# Molecular recognition of a PIN-family protein by a nanobody

An arginine on a loop, just after a tryptophan, was the landmark of this binding site, most of which was otherwise helical. The target was a putative toxin-antitoxin system toxin component of the PIN family, from the DPANN group, possibly one domain of the full protein. The binder was a 118-residue nanobody. All structures and binding effects were computed, and none was measured.

Target sequence: MTKIKAVLDTNIILSSIFWRGKEHEVVKKGLEGDYVLVTSKDIVDEVVRTLRDKFRFPEDKIEELLALLKNFCEIITIKTRLKIVTEDPTDDKIIETAVDGNADFIVTGDKHLLKLKEHKGIKIMSSGEFLELIGR

Starting nanobody: QVQLVEYGGGSVQAGGYLRLSCVASGSTSNIYDVGWYRQAPGKERELVASINMFDIINYADSVKGRFTISRDNAKNTVYLQMNSLKPEDTAVYYCAAEGLVGRLRTYWGQGTQVTVSS

The two are predicted to dock like this:
Amino acid sequence: MTKIKAVLDTNIILSSIFWRGKEHEVVKKGLEGDYVLVTSKDIVDEVVRTLRDKFRFPEDKIEELLALLKNFCEIITIKTRLKIVTEDPTDDKIIETAVDGNADFIVTGDKHLLKLKEHKGIKIMSSGEFLELIGR
Amino acid sequence: QVQLVEYGGGSVQAGGYLRLSCVASGSTSNIYDVGWYRQAPGKERELVASINMFDIINYADSVKGRFTISRDNAKNTVYLQMNSLKPEDTAVYYCAAEGLVGRLRTYWGQGTQVTVSS
């Protein structure tokens, strides 16, 4: 039985830090190993920049989060920059990470990504839908 | 291993107050999120309050304005100040922590009874 691989939208990771809801549960289950949380340097860098620059979190706490991600996630480097026809370049890195990381799913709250429903066999779903899938 | 012990439970009359403590011992350097949960007879366990590694706090709607979570990192202790207690707050209160000891997992205390009488 092969574990599910999923890429989380940057905002899922950020929301998991601020609120104790479905996004927190999705991230926690990935860090606990219930599925393979696939991410990329580009996504991690965006999380770090947001916490540092927008929210002014302490560097030592950001480094602790980085250590968690490095220890419990599959972090890839995007090798091929795809020309994706979306009008939102922030969506491009999520899709590129999922393609290069051989993910089964993309988990997002972004309506533009959700409207796609899938890309190259990678299913796109909400946090609630994903929790129902892995909870079974 | 991480061990969590709850203190401060007991019986009080409605309108009263209690302060719960959750003391962590063992391999405590990698605890990332601590929360208080409660379970009344016949009900599911529910989150009451949590505080994470960034000091971000979350409360259940039913306790907002009445309960306050805080922590003292030097003592490895998390507190729940419970004011304006109601009979509906009667439950076993559990401390839970998310942390890394060999692997990432959730650790639970054994719980402390809080009883609020009319």

Residues are numbered sequentially along each chain, not by an antibody scheme. In the starting model, target Arg20 formed salt bridges with binder Asp33 and Glu98 and hydrogen bonds with binder Tyr37 and Ser50. The nanobody's CDR2 loop covered target Ile17, Phe18, Phe57 and Leu65, while CDR3 reached Lys28, Leu31, Glu32 and Phe72. Each mutant carried one replacement in the nanobody and was compared with the parent, the best design up to that point.

## 1. p.Met53Phe

The sequence containing p.Met53Phe was predicted to bind far more loosely. In CDR2, Met53 had rested against target Glu64 and Leu65, but the mutant could not be placed reliably. A rigid ring may have been unable to follow this helical surface as flexible methionine did. Met53 stayed.

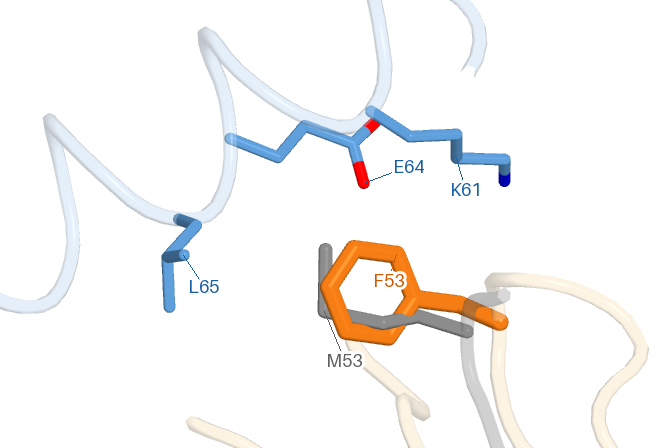
The p.Met53Phe site beside target Lys61, Glu64 and Leu65, with the old side chain gray, the new one orange and target residues blue. Throughout, dashed lines are the polar contacts of just the one model drawn; the discussion ignores those that don't recur across predictions.

## 2. p.Glu98Ile

In a word, the prediction for p.Glu98Ile was better. Glu98, in CDR3, had formed salt bridges with target Arg20 and Lys28. Isoleucine gave these up but still lay against Lys28, while binder Leu104 lost contact with target Glu32. Covering the hydrocarbon stem of lysine may have been worth more than pairing charges, which must first shed water. This mutant became the parent.

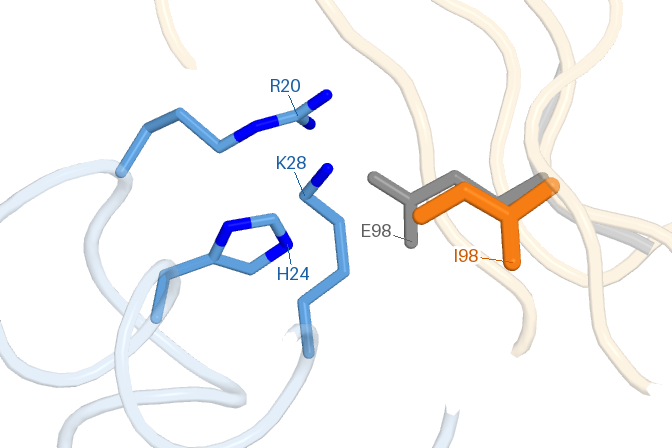
The p.Glu98Ile site with target Arg20, His24 and Lys28.

## 3. p.Tyr32Met

Due to p.Tyr32Met, the predicted interaction was severely undermined. The CDR1 residue Tyr32 had leaned on target Glu64 and Leu68, and with methionine no dependable complex emerged. A flexible chain was probably a poor substitute for the broad, flat ring. The parent was retained.

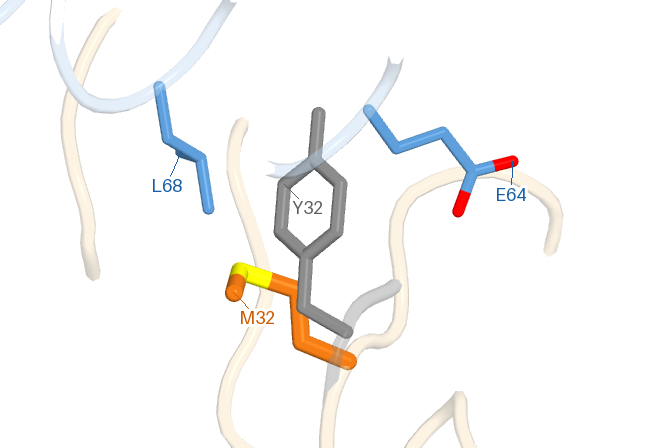
The p.Tyr32Met site with target Glu64 and Leu68.

## 4. p.Arg103Leu

The computed binding outcome for p.Arg103Leu, relative to the parent, was a large loss. Arg103, in CDR3, had only grazed target Glu32 and Phe72, yet the mutant had no trustworthy binding orientation. Such marginal contacts did not explain so large an effect. Leucine was not adopted.

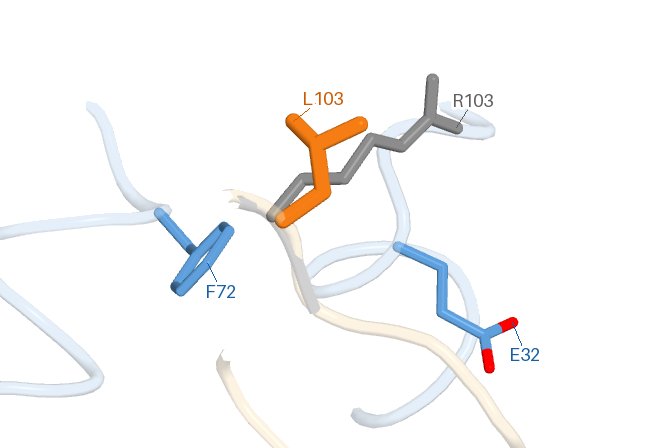
The p.Arg103Leu site near target Glu32 and Phe72.

## 5. p.Leu100Met

The replacement p.Leu100Met made predicted binding weaker. Both side chains at this CDR3 position met target Phe72, so the contacts offered no clear cause. Branched leucine may have fitted the ring more snugly, with less flexibility to lose on binding. Leu100 was kept.

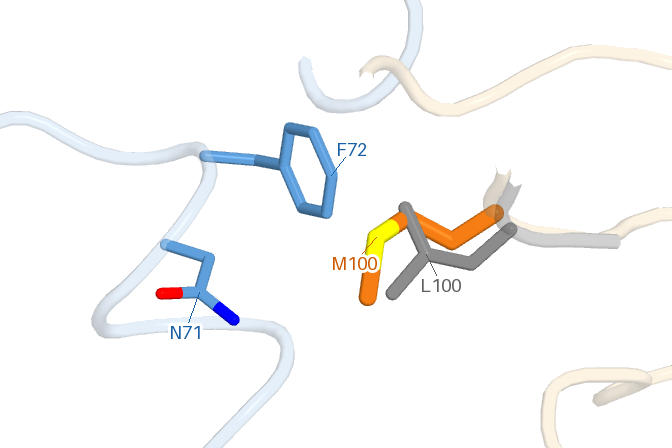
The p.Leu100Met site with target Asn71 and Phe72.

## 6. p.Leu104Ser

The sequence containing p.Leu104Ser was expected to hold the target more loosely. Like leucine, serine at this CDR3 position touched target Leu31 and Phe72, and it added a hydrogen bond to the Leu31 backbone. Binder Leu100 gained contact with target Leu68, but in CDR2, Met53 parted from target Leu65, Phe54 from Ile62, and Ile56 from Phe57. The new bond apparently did not repay the lost nonpolar packing, and the parent stood.

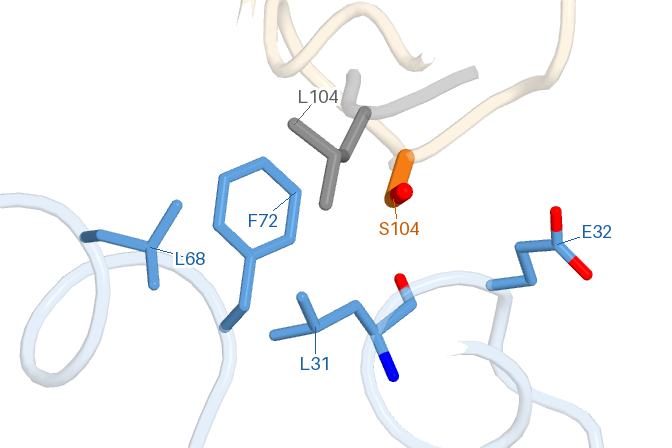
The p.Leu104Ser site among target Leu31, Glu32, Leu68 and Phe72.

## 7. p.Tyr32Ala

The computed verdict on p.Tyr32Ala was much worse. Alanine removed the ring that had covered target Glu64 and Leu68, and the nanobody's position became uncertain. A methyl group presumably could not span the gap to that helix. Tyr32 remained.

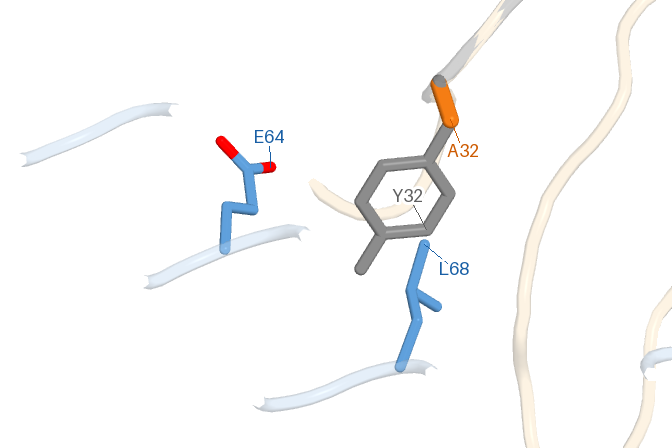
The p.Tyr32Ala mutant laid onto the parent's pose, with target Glu64 and Leu68.

## 8. p.Phe54Tyr

With p.Phe54Tyr, the modelled interaction was badly undermined. Phe54, in CDR2, had nestled among target Ile17, Phe57, Lys61, Ile62 and Leu65, whereas the mutant gave no reliable complex. Tyrosine differs only by a hydroxyl, which may have been crowded or left without a partner in this largely nonpolar pocket. The replacement was discarded.

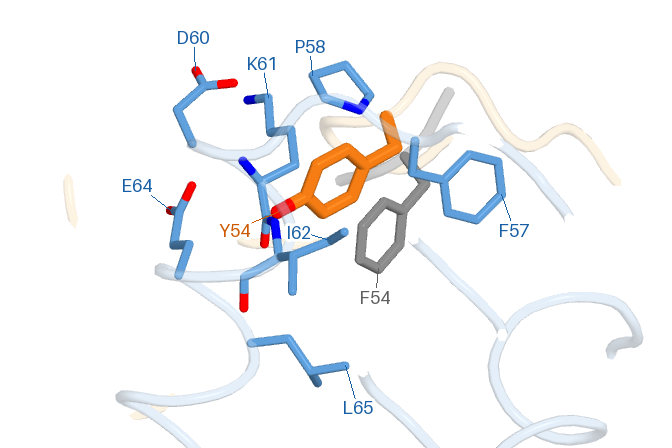
The p.Phe54Tyr mutant laid onto the parent's pose, with target residues including Phe57, Lys61, Ile62 and Leu65.

## 9. p.Phe54Ile

Against the parent, the predicted outcome for p.Phe54Ile was a heavy loss. No convincing arrangement replaced the one in which phenylalanine had reached target Ile17, Phe57 and their neighbours. Hydrophobicity alone seemed insufficient, since isoleucine is nonpolar but shorter and lacks a flat aromatic face. Phe54 was retained.

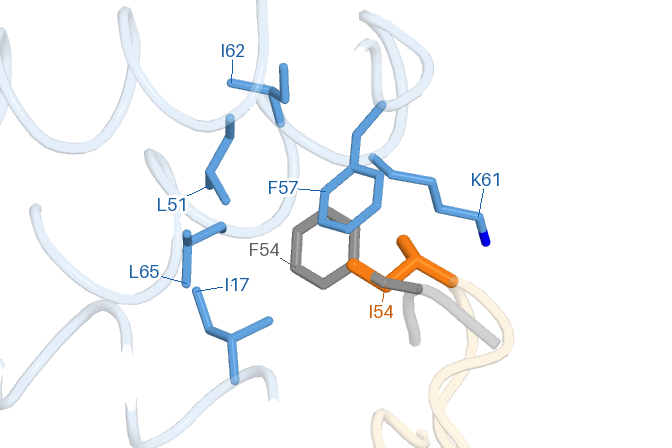
The p.Phe54Ile mutant laid onto the parent's pose, with target Ile17, Leu51, Phe57, Lys61, Ile62 and Leu65.

## 10. p.Leu104Ile

The replacement p.Leu104Ile made computed binding stronger. Isoleucine preserved the contacts with target Leu31 and Phe72 and also reached Glu32. Moving the branch closer to the backbone probably improved the fit while keeping the nonpolar bulk that serine had lacked. This mutant, which also carried Ile98, became the parent.

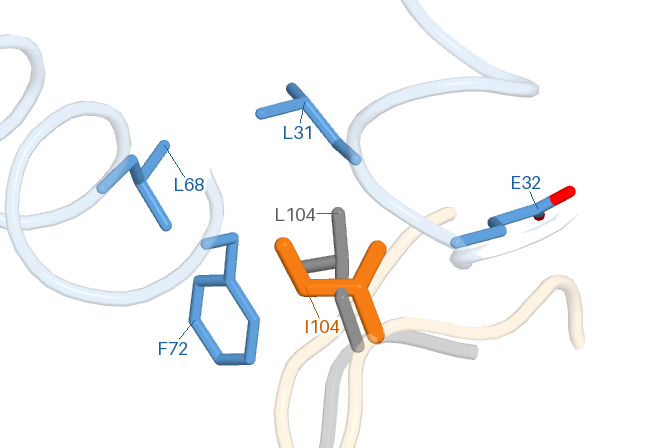
The p.Leu104Ile site among target Leu31, Glu32, Leu68 and Phe72.

## 11. p.Ile56Ala

The sequence containing p.Ile56Ala was predicted to bind much less tightly. Ile56, in CDR2, had sat against target Phe18 and Phe57, and the alanine mutant could not be positioned with confidence. Shortening the side chain likely left these aromatic rings uncovered. Ile56 stayed.

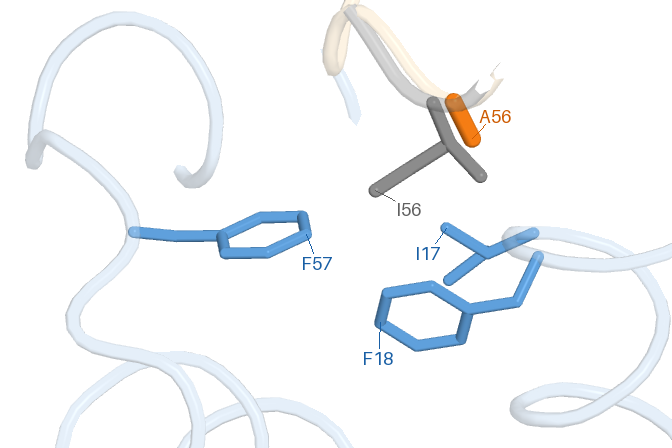
The p.Ile56Ala site with target Ile17, Phe18 and Phe57.

## 12. p.Phe54Trp

Summed up in a word, the forecast for p.Phe54Trp was worse. Tryptophan kept target Ile17, Phe57, Lys61 and Leu65 and hydrogen-bonded to the Lys61 backbone, but lost Ile62. Binder Met53 gained a backbone hydrogen bond to target Lys61 while leaving Leu65; binder Ile56 reached target Ile17, and binder Tyr32 left target Glu64.

The larger ring seemed to be accommodated at the cost of the surrounding fit. It fared less badly than tyrosine or isoleucine, perhaps because it was aromatic and its polar group found a partner. The parent was unchanged.

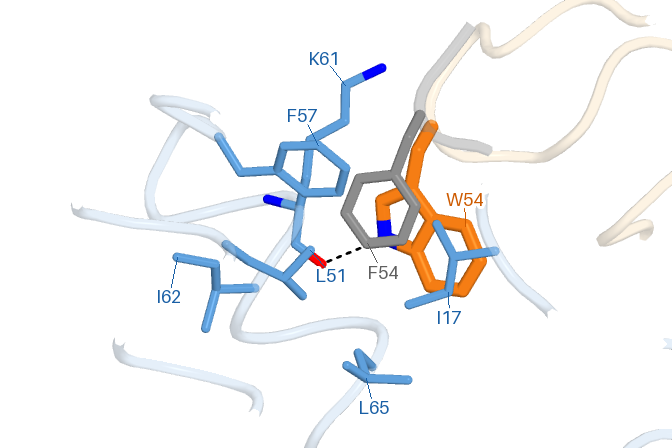
The p.Phe54Trp site among target Ile17, Leu51, Phe57, Lys61, Ile62 and Leu65.

## 13. p.Asn58Met

Due to p.Asn58Met, the expected interaction was greatly undermined. Asn58, in CDR2, had hydrogen-bonded to the target backbone at Phe18 and Arg20 and lain against Trp19 and Arg20. The mutant yielded no credible complex. Methionine cannot reproduce the hydrogen bonding of an amide, which probably held the nanobody in register with this loop. Asn58 was kept.

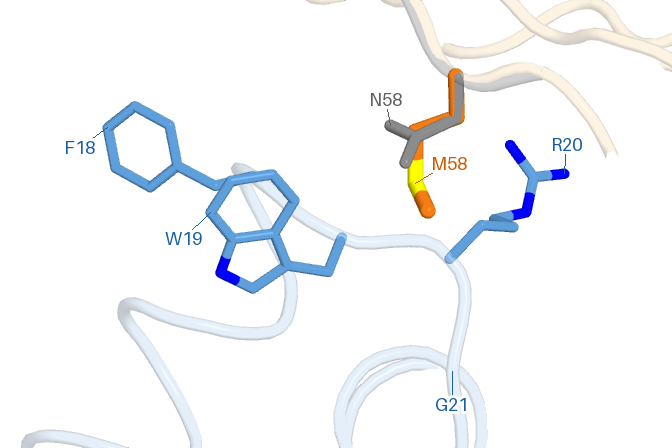
The p.Asn58Met mutant laid onto the parent's pose, with target Phe18, Trp19, Arg20 and Gly21.

## 14. p.Tyr32Ile

The modelled binding outcome for p.Tyr32Ile was a steep loss relative to the parent. Where tyrosine had met target Glu64 and Leu68, isoleucine left the binding mode unresolved. Together with methionine and alanine, this suggested a need for tyrosine's shape or hydroxyl, beyond mere nonpolar character. The mutant was set aside.

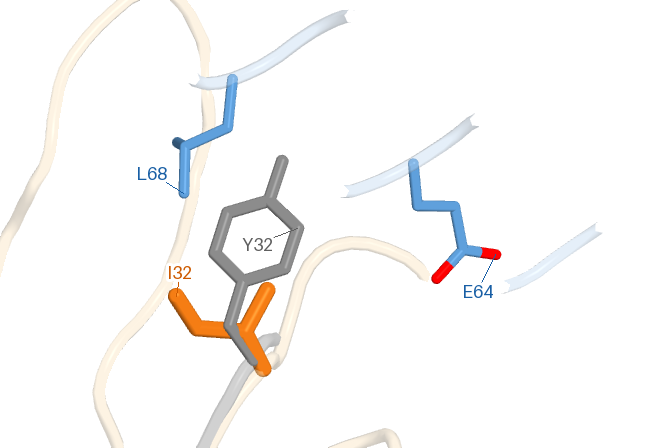
The p.Tyr32Ile site with target Glu64 and Leu68.

## 15. p.Arg103Asn

The replacement p.Arg103Asn made predicted binding stronger. In this parent, Arg103 had no persistent target contact, and asparagine merely brushed Phe72, so direct contacts did not account for the gain. Given the result with leucine, a small polar residue may have better suited the shape or water exposure of CDR3. This mutant became the parent.

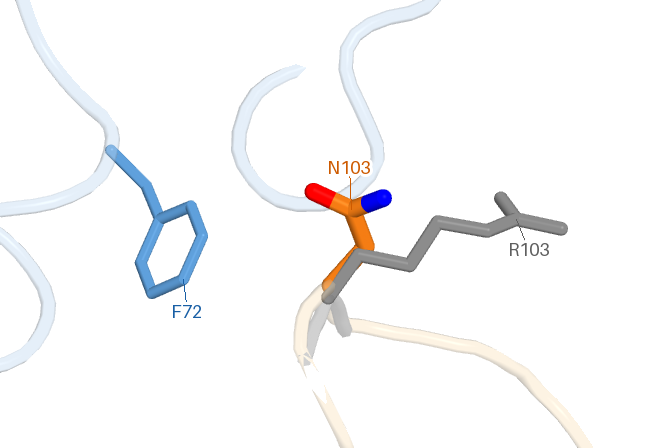
The p.Arg103Asn site near target Phe72.

## 16. p.Ile98Glu

The sequence containing p.Ile98Glu, a return to the original residue, was computed to bind more loosely. Glutamate, like isoleucine, lay against target Lys28, and it added a salt bridge with Arg20 and a hydrogen bond to His24. Binder Met53 also gained contact with target Lys61. That these additions brought no benefit supported the inference that a partly buried charge cost more here than it returned. Ile98 was retained.

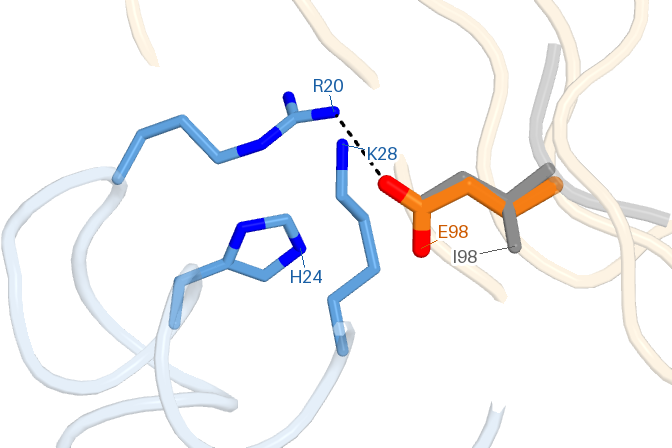
The p.Ile98Glu site with target Arg20, His24 and Lys28.

## 17. p.Tyr32Met

Tried on the current parent, p.Tyr32Met was again predicted to be far worse. Tyr32 now rested on target Leu68 without Glu64, yet methionine still left the complex ill defined. The intervening CDR3 replacements had apparently not relieved the dependence on tyrosine, and the parent stood.

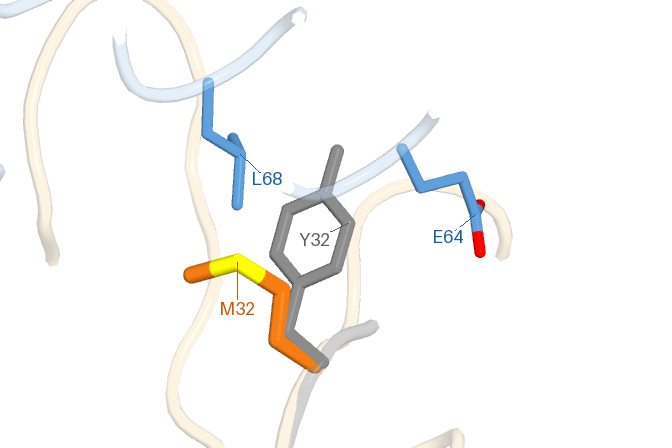
The p.Tyr32Met mutant laid onto the parent's pose, with target Glu64 and Leu68.

## What the target favored

The best design was mutant 15, combining p.Glu98Ile, p.Arg103Asn and p.Leu104Ile, all in CDR3. Its interface was modelled with confidence, and it was predicted to bind far better than the starting nanobody.

Final nanobody: QVQLVEYGGGSVQAGGYLRLSCVASGSTSNIYDVGWYRQAPGKERELVASINMFDIINYADSVKGRFTISRDNAKNTVYLQMNSLKPEDTAVYYCAAIGLVGNIRTYWGQGTQVTVSS

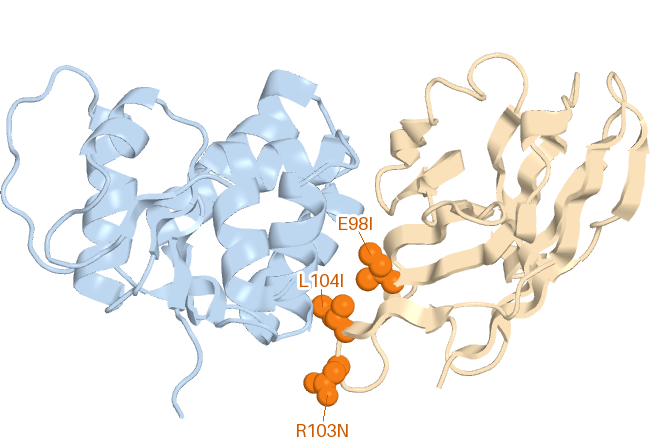
The whole final complex, with the target pale blue, the binder pale orange and the side chains that differ from the start as orange spheres.

The predictions favored keeping the CDR1 and CDR2 anchors: Tyr32 against target Leu68, flexible Met53 along Glu64 and Leu65, Phe54 in the pocket around Ile17 and Phe57, bulky Ile56 against Phe18 and Phe57, and the Asn58 amide bonded to the Phe18 backbone. Binder Asp33, Tyr37, Leu47 and Ser50 surrounded target Arg20, Asn52 bonded to the Ile17 backbone, and Thr106 to Glu32, although none of these was varied.

In CDR3, the predictions favored branched nonpolar residues, with Ile98 on target Lys28, Leu100 on Phe72, and Ile104 on Leu31 and Phe72, together with a small polar residue at peripheral position 103. They argued against shrinking the nonpolar anchors, altering the rings at 32 and 54, putting an aromatic ring at 53 or leucine at 103, and giving up the amide at 58. Extra hydrogen bonds or salt bridges at 54, 98 and 104 were no substitute for a well-fitted nonpolar side chain.